# A minibinder against a DinB superfamily protein

The starting design was a 93-residue minibinder set against a DinB superfamily protein from Flavobacteriales.

Target sequence: MRKSAIQPMPELYGRYIDLVEDLTLNVALDKHFANIQNLNLESLEELGNLTYKPGKWTVKEVLQHLIDWERVFVYRAVVFARKEGTIPSGHDENIMATNSKANSKSVNEIIEDFIVVRSCTSSLFRGYDEEDLMTVGQNWNMEMSVLSVGFTIVGHQIHHFNMIQERYLPLLGIDATLIK

Starting binder sequence: SPSPKDKFANFLIFILIDDDGGKPSLRRHKRKLIDLGNRGGSAAALIALYREMEADPDFRARIEKVLSGAEAERLRQLYDEALEEARREARRR

Predicted complex (target, then binder):
Amino acid sequence: MRKSAIQPMPELYGRYIDLVEDLTLNVALDKHFANIQNLNLESLEELGNLTYKPGKWTVKEVLQHLIDWERVFVYRAVVFARKEGTIPSGHDENIMATNSKANSKSVNEIIEDFIVVRSCTSSLFRGYDEEDLMTVGQNWNMEMSVLSVGFTIVGHQIHHFNMIQERYLPLLGIDATLIK
Amino acid sequence: SPSPKDKFANFLIFILIDDDGGKPSLRRHKRKLIDLGNRGGSAAALIALYREMEADPDFRARIEKVLSGAEAERLRQLYDEALEEARREARRR
């Protein structure tokens, strides 16, 4: 199913979904999985714990935030697809990032985790038929289809990768690219 | 279908998402919105919280930074719908 088939469009996550190409979900997941696999490890390691303003996350915290929220989104997709009836709670991403201990890891460790988590995500969504993908659940106070959860995962990655490229990589003082 | 209160709450959280940390006062507003949504708070409670947020200069600066004119009009529409929901709640008492 393509992005253009999403109904309803979730208010909160529509900004992320809009960043994704109008592809089928599985094609979008595969394309952006390749972008995780091709992350420029050298540039990210050179950034270290630099950030572009006081109080902003490090690149490690940004990447770990993506990993953590992908797991939260996958949990929600499973609950919705199985029509179990649980309404997942909202979560404070800043408390999660503060307690993530991302800065105690190497960039390589974080990217390896991201590859594993995305592989599991892609496997999950490949197992859903069109009825599963069209299933709408209540995500704390917002309706979301399983399809829209999948595109939110991809769009969330695109958003943060764009932010790293635009805000973090210029700190190196060279014309570095995030994706090799 | 989400209620007017829920649509308004979601849009406020969307304004406050700072994917890289953000200011402490904005983080506190977002946490209060999340907590309100998690416990199923009333439209009246949401309106009261929004009025507290609107009094915060950091929140007003955030709106100017992130919203287009069309999105600012959307915010007003969502507020009006949530306020009408709160008025219906009050009339049932």

The binder's first helix lay against target Leu12, Arg15, Trp140 and Asn141. The following loop reached target Lys56 and His159, and the second helix ran along the target from Ser89 to Ile95. All structures and binding effects here were computed, not measured, and could be mistaken.

Each trial made replacements in the incumbent, the best design up to that point.

## Trial 1: asparagine 10 to threonine, aspartate 20 to glycine

The predicted consequence of these replacements was greatly strengthened binding, and both were kept. Binder Thr10 retained the hydrogen bond to target Asn141 and added contact with target Leu12. Gly20 gave up the aspartate's bonds to target Tyr52, Lys56 and Trp57, but binder Asp19 gained a salt bridge to target Arg167, and backbone hydrogen bonds formed to target Lys56 and Asn94. Glycine may have let the loop settle differently, though neither replacement was tested alone.

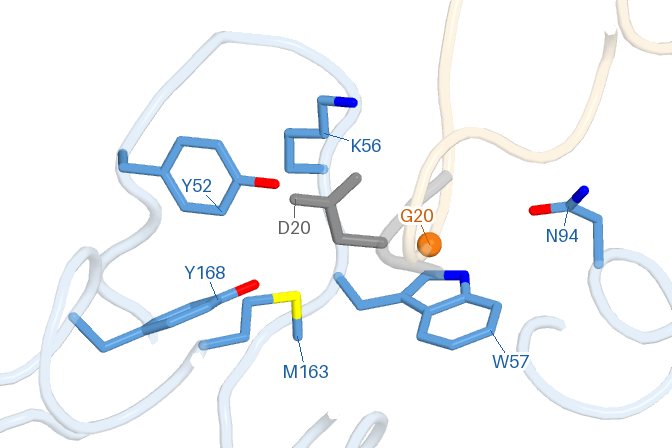
Binder aspartate 20 to glycine, old side chain gray and new residue orange, with target residues including Tyr52, Lys56 and Trp57 in blue. Dashes in these pictures mark polar contacts in a single prediction; the text goes by what most predictions agree on, which may be fewer bonds.

## Trial 2: isoleucine 13 to leucine

When this replacement was modeled, the complex was stabilized, and the variant became the incumbent. In the first helix, Ile13 had touched target Trp140, whereas Leu13 also reached target Leu12. Binder Leu33 and the backbone of Ile34 now engaged that tryptophan too, although Thr10 lost its hydrogen bond. Leucine branches farther from the backbone, which probably suited this hydrophobic patch.

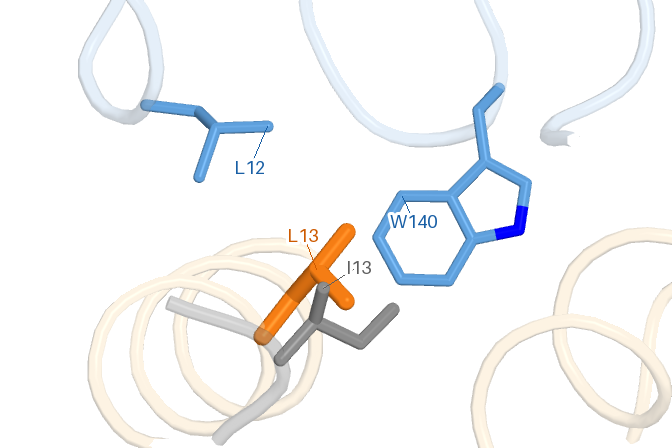
Binder isoleucine 13 to leucine, beside target Leu12 and Trp140.

## Trial 3: aspartate 6 to tyrosine, glycine 37 to alanine

According to the prediction, this variant bound worse than the incumbent, and it was dropped. Tyr6 still touched target Asn141 but lacked the aspartate's hydrogen bond. In the second helix, Ala37 met target Trp140, which glycine had only grazed, while binder Leu33 and Ile34 lost their hold on it. Either the missing bond or crowding could have been responsible.

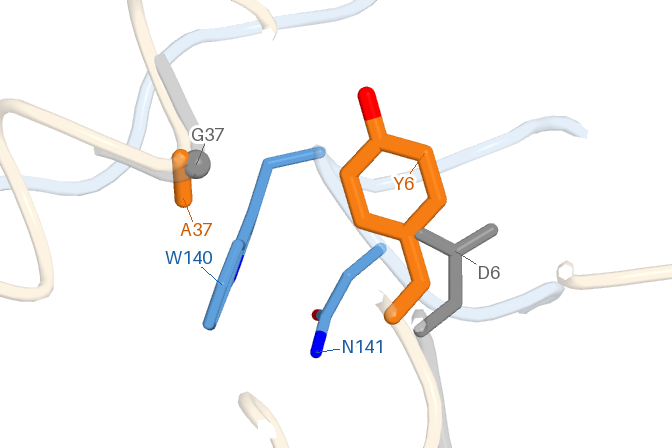
Binder aspartate 6 to tyrosine and glycine 37 to alanine, with target Trp140 and Asn141.

## Trial 4: alanine 9 to valine

With this replacement introduced, binding was expected to weaken, so alanine stayed. Valine reached from the first helix to target Trp140, which alanine had scarcely brushed. However, binder Leu33 lost that tryptophan, and binder Leu13 lost target Leu12. The added bulk apparently disturbed better contacts than it made.

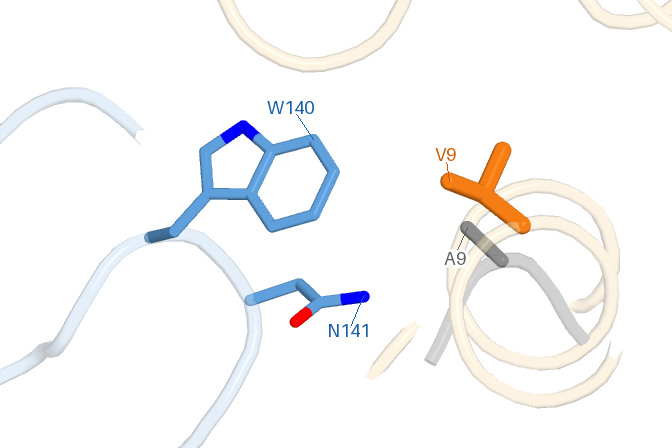
Binder alanine 9 to valine, near target Trp140 and Asn141.

## Trial 5: isoleucine 17 to tryptophan, arginine 27 to histidine

The computed consequence was weakened binding, and neither replacement was kept. In the loop, Trp17 exchanged contact with target Arg15 for target Leu12 and Tyr16, hydrogen bonding to the latter. His27 touched target Asn94 as arginine had, but the backbone bond from binder Gly21 to that residue disappeared. The large ring may have shifted the loop.

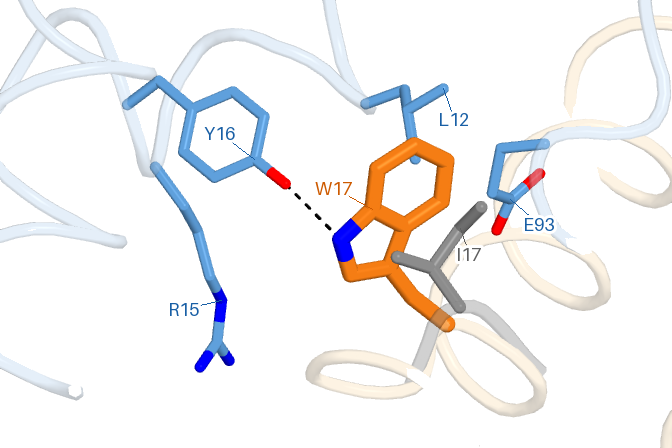
Binder isoleucine 17 to tryptophan, with target Leu12, Arg15, Tyr16 and Glu93.

## Trial 6: leucine 33 to valine

When this replacement was modeled, the complex was severely destabilized, so leucine remained. Leu33 had rested against target Trp140 from the second helix, and the variant could not be placed reliably. Valine is shorter and less favorable in helices, so it may have failed to reach the ring or to support the binder's fold.

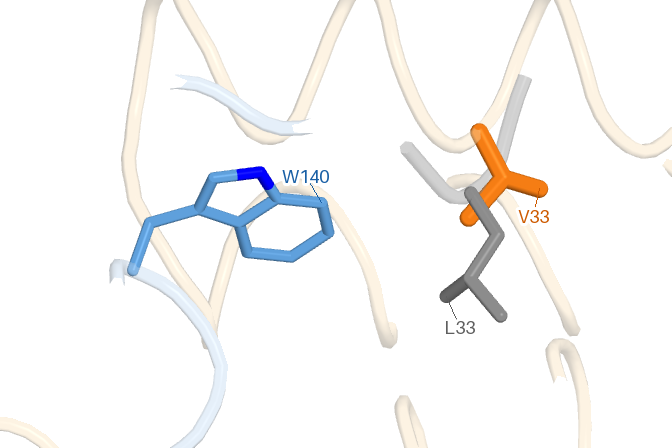
Binder leucine 33 to valine, with target Trp140.

## Trial 7: phenylalanine 14 to leucine, leucine 33 to methionine

The prediction had this variant binding far worse than the incumbent, which stood. Phe14 had lain against target Arg15, a pairing that suits an aromatic ring, but Leu14 found no lasting partner. Met33 only skimmed target Trp140, and the binder shifted position. Either loss could have loosened the fit.

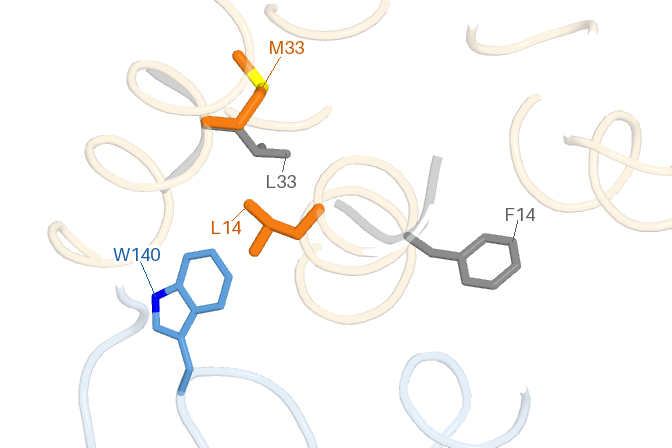
Binder phenylalanine 14 to leucine and leucine 33 to methionine near target Trp140, with the old binder laid onto the new pose.

## Trial 8: phenylalanine 11 to isoleucine, isoleucine 34 to methionine

With these replacements, binding was predicted to weaken, and both were discarded. Binder Phe11 had hardly met the target, and Ile11 made no stable contact. Met34 kept target Gly90 and His91 and touched Trp140, but lost target Asp92 and the backbone bond to Trp140. Binder Leu33 also left the ring. Flexible methionine perhaps seated the second helix less firmly.

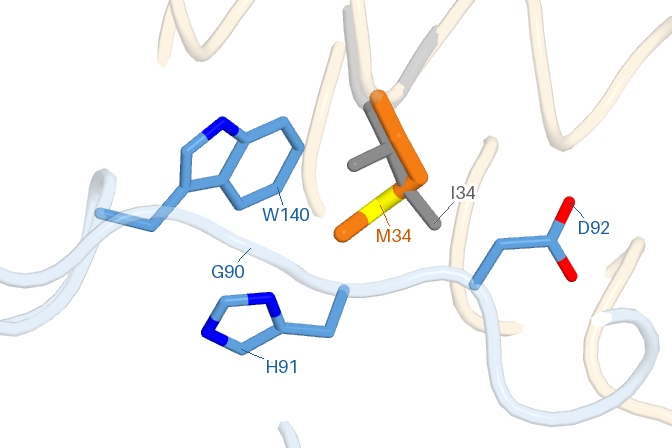
Binder isoleucine 34 to methionine, with target Gly90, His91, Asp92 and Trp140.

## Trial 9: leucine 33 to isoleucine, arginine 74 to tyrosine

The modeled consequence was greatly weakened binding, and the incumbent stayed. No dependable pose emerged. Tyrosine could not reproduce the salt bridge from Arg74, in the binder's fifth helix, to target Glu11. Isoleucine branches near the backbone like valine and may have fitted poorly against target Trp140, but the two effects were not separated.

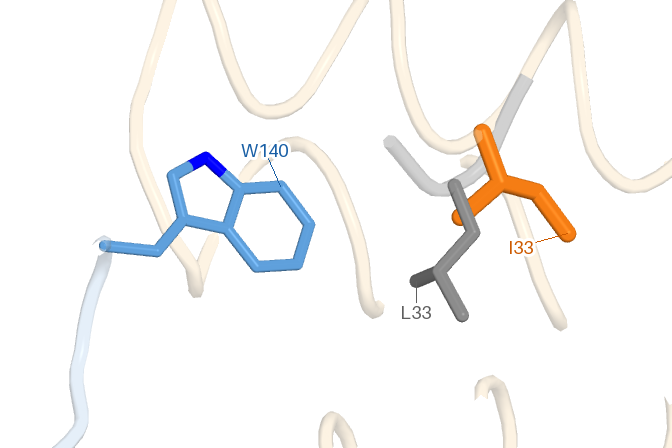
Binder leucine 33 to isoleucine, with target Trp140.

## Trial 10: leucine 33 to serine, arginine 74 to tryptophan

When this pair was modeled, the complex was strongly destabilized, and the pair was set aside. The binder's placement was again uncertain. Small, polar serine offered little to cover target Trp140, and tryptophan had no charge to pair with target Glu11, so both plausibly contributed.

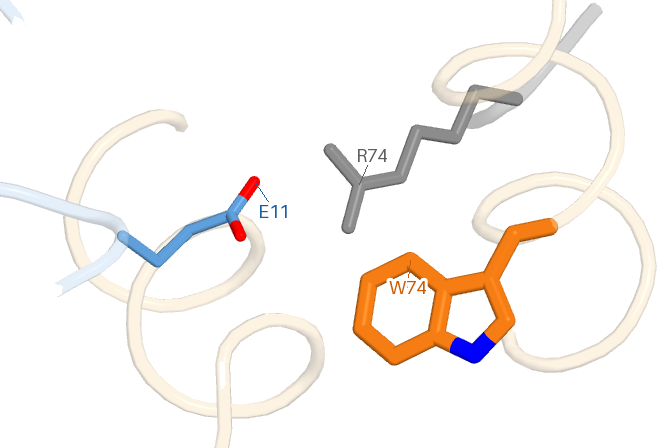
Binder arginine 74 to tryptophan near target Glu11, with the variant laid onto the earlier design's pose.

## Trial 11: arginine 31 to proline, leucine 33 to phenylalanine

By the prediction, this variant bound far worse than the incumbent and was not kept. Binder Arg31 had touched target Asp92, and Leu33 target Trp140, but now no trustworthy arrangement was found. Proline may have broken the second helix, and phenylalanine may have been too bulky for leucine's place.

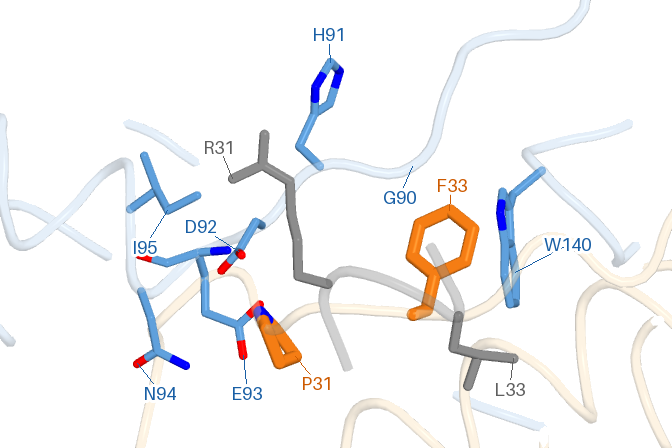
Binder arginine 31 to proline and leucine 33 to phenylalanine, with target Gly90 through Ile95 and Trp140, the variant laid onto the earlier design's pose.

## Trial 12: phenylalanine 11 to leucine, aspartate 19 to serine

With these replacements, binding was expected to stay about the same, and the incumbent was retained. Binder Leu11 made no consistent contact. Ser19 surrendered the aspartate's hydrogen bond to target His159 and salt bridge to target Arg167, instead bonding backbone to backbone with target Trp57. This, with a reshuffling of contacts around target Leu12, may have offset the losses.

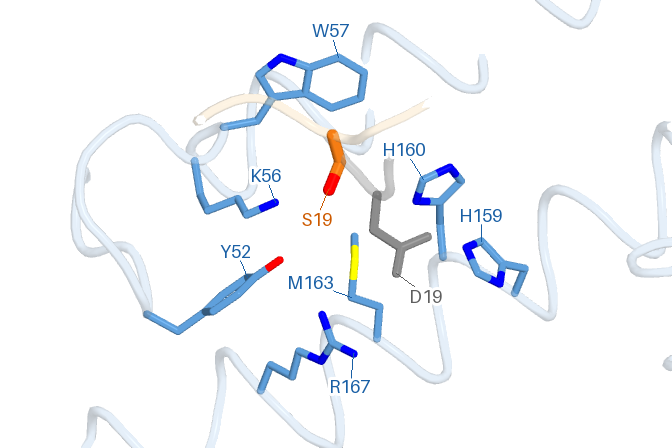
Binder aspartate 19 to serine, with target residues including Trp57, His159 and Arg167.

## Trial 13: leucine 13 to tryptophan, arginine 31 to tryptophan

The predicted consequence was much weaker binding, and both replacements were dropped. The variant had no credible pose to inspect. Trp13 may have overfilled the space between target Leu12 and Trp140, while Trp31 removed a positive charge beside target Asp92.

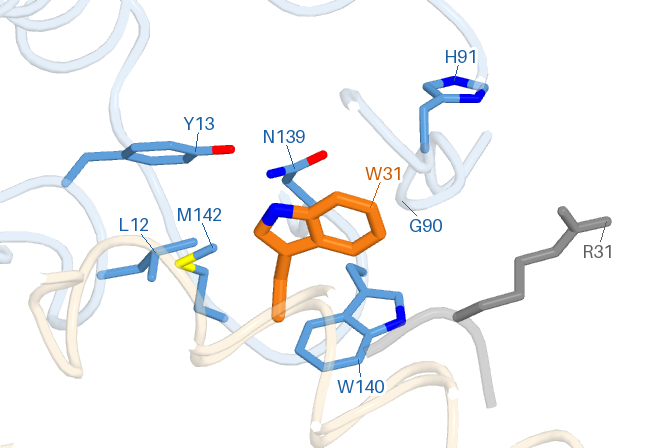
Binder arginine 31 to tryptophan, with target residues including Gly90, His91 and Trp140, the variant laid onto the earlier design's pose.

## Trial 14: arginine 27 to glutamine, isoleucine 34 to glutamine

When these replacements were modeled, the complex was greatly destabilized, so neither was kept. Gln27 preserved contact with target Asn94. Gln34 hydrogen bonded to the backbone of target His91 but lost isoleucine's close fit along target Gly90 to Asp92 and its backbone bond to Trp140. Binder Leu33 also came off that ring. A polar bond seemed a poor substitute for isoleucine's shape, though position 27 may have contributed.

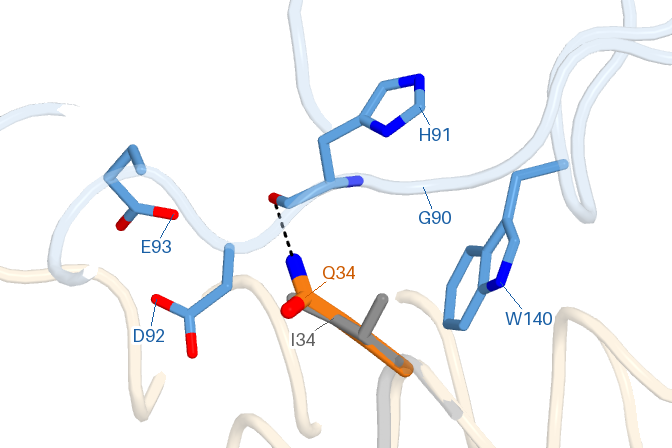
Binder isoleucine 34 to glutamine, with target Gly90 through Glu93 and Trp140.

## Trial 15: aspartate 6 to glutamate, lysine 30 to glutamine

According to the prediction, this variant bound better than the incumbent, and both replacements were kept. The longer Glu6 hydrogen bonded to target Gln138 rather than Asn141, which it still touched. In the second helix, Gln30 traded lysine's salt bridge to target Glu93 for a hydrogen bond to target Asn94. Binder Thr10 and Ile17 also regained target Leu12. The new polar partners may have allowed closer seating, but neither replacement could be credited alone.

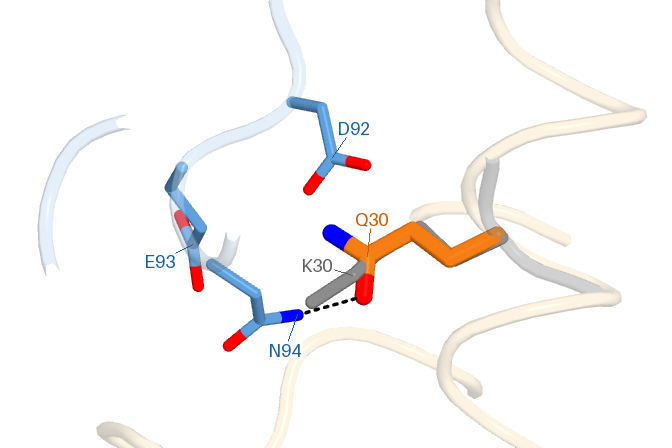
Binder lysine 30 to glutamine, with target Asp92, Glu93 and Asn94.

## The final design

The best design carried Glu6, Thr10, Leu13, Gly20 and Gln30. It had a confidently modeled interface and was predicted to bind far better than the start.

Final binder sequence: SPSPKEKFATFLLFILIDDGGGKPSLRRHQRKLIDLGNRGGSAAALIALYREMEADPDFRARIEKVLSGAEAERLRQLYDEALEEARREARRR

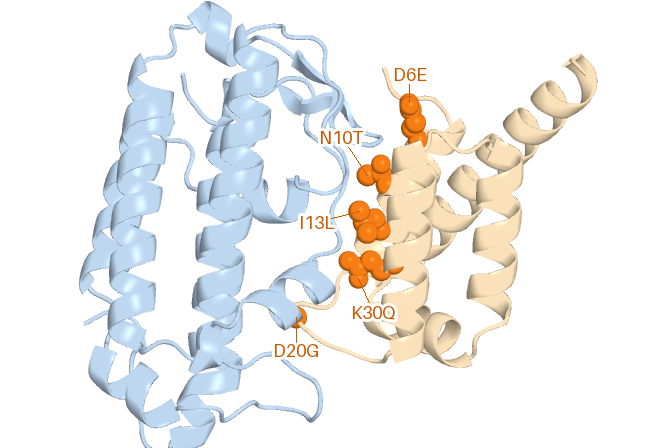
The whole final complex, target pale blue and binder pale orange, with side chains that differ from the start as orange spheres.

## What this target wants from a binder

The predictions favored closely fitted hydrophobic side chains around target Leu12 and Trp140. The clearest preferences were leucine over isoleucine at binder position 13 and leucine over valine at 33; every variant that replaced Leu33 fared far worse. With less direct evidence, they favored Ile34 against target Gly90 to Asp92 and Phe14 against target Arg15.

Around that center, they favored binder Glu6 and Gln30 as hydrogen-bonding partners, Thr10 beside target Leu12, and Gly20 in the loop, each introduced as part of a pair. Binder Arg31 and Arg74 retained salt bridges to target Asp92 and Glu11, though neither was tested alone. Binder positions 11 and 19 appeared more tolerant.

The predictions disfavored extra bulk at binder position 9 and, less certainly, at 13, 17 and 37, along with proline in the second helix and a polar side chain at 34. A new contact was generally a poor bargain when it cost Leu33 its place against target Trp140.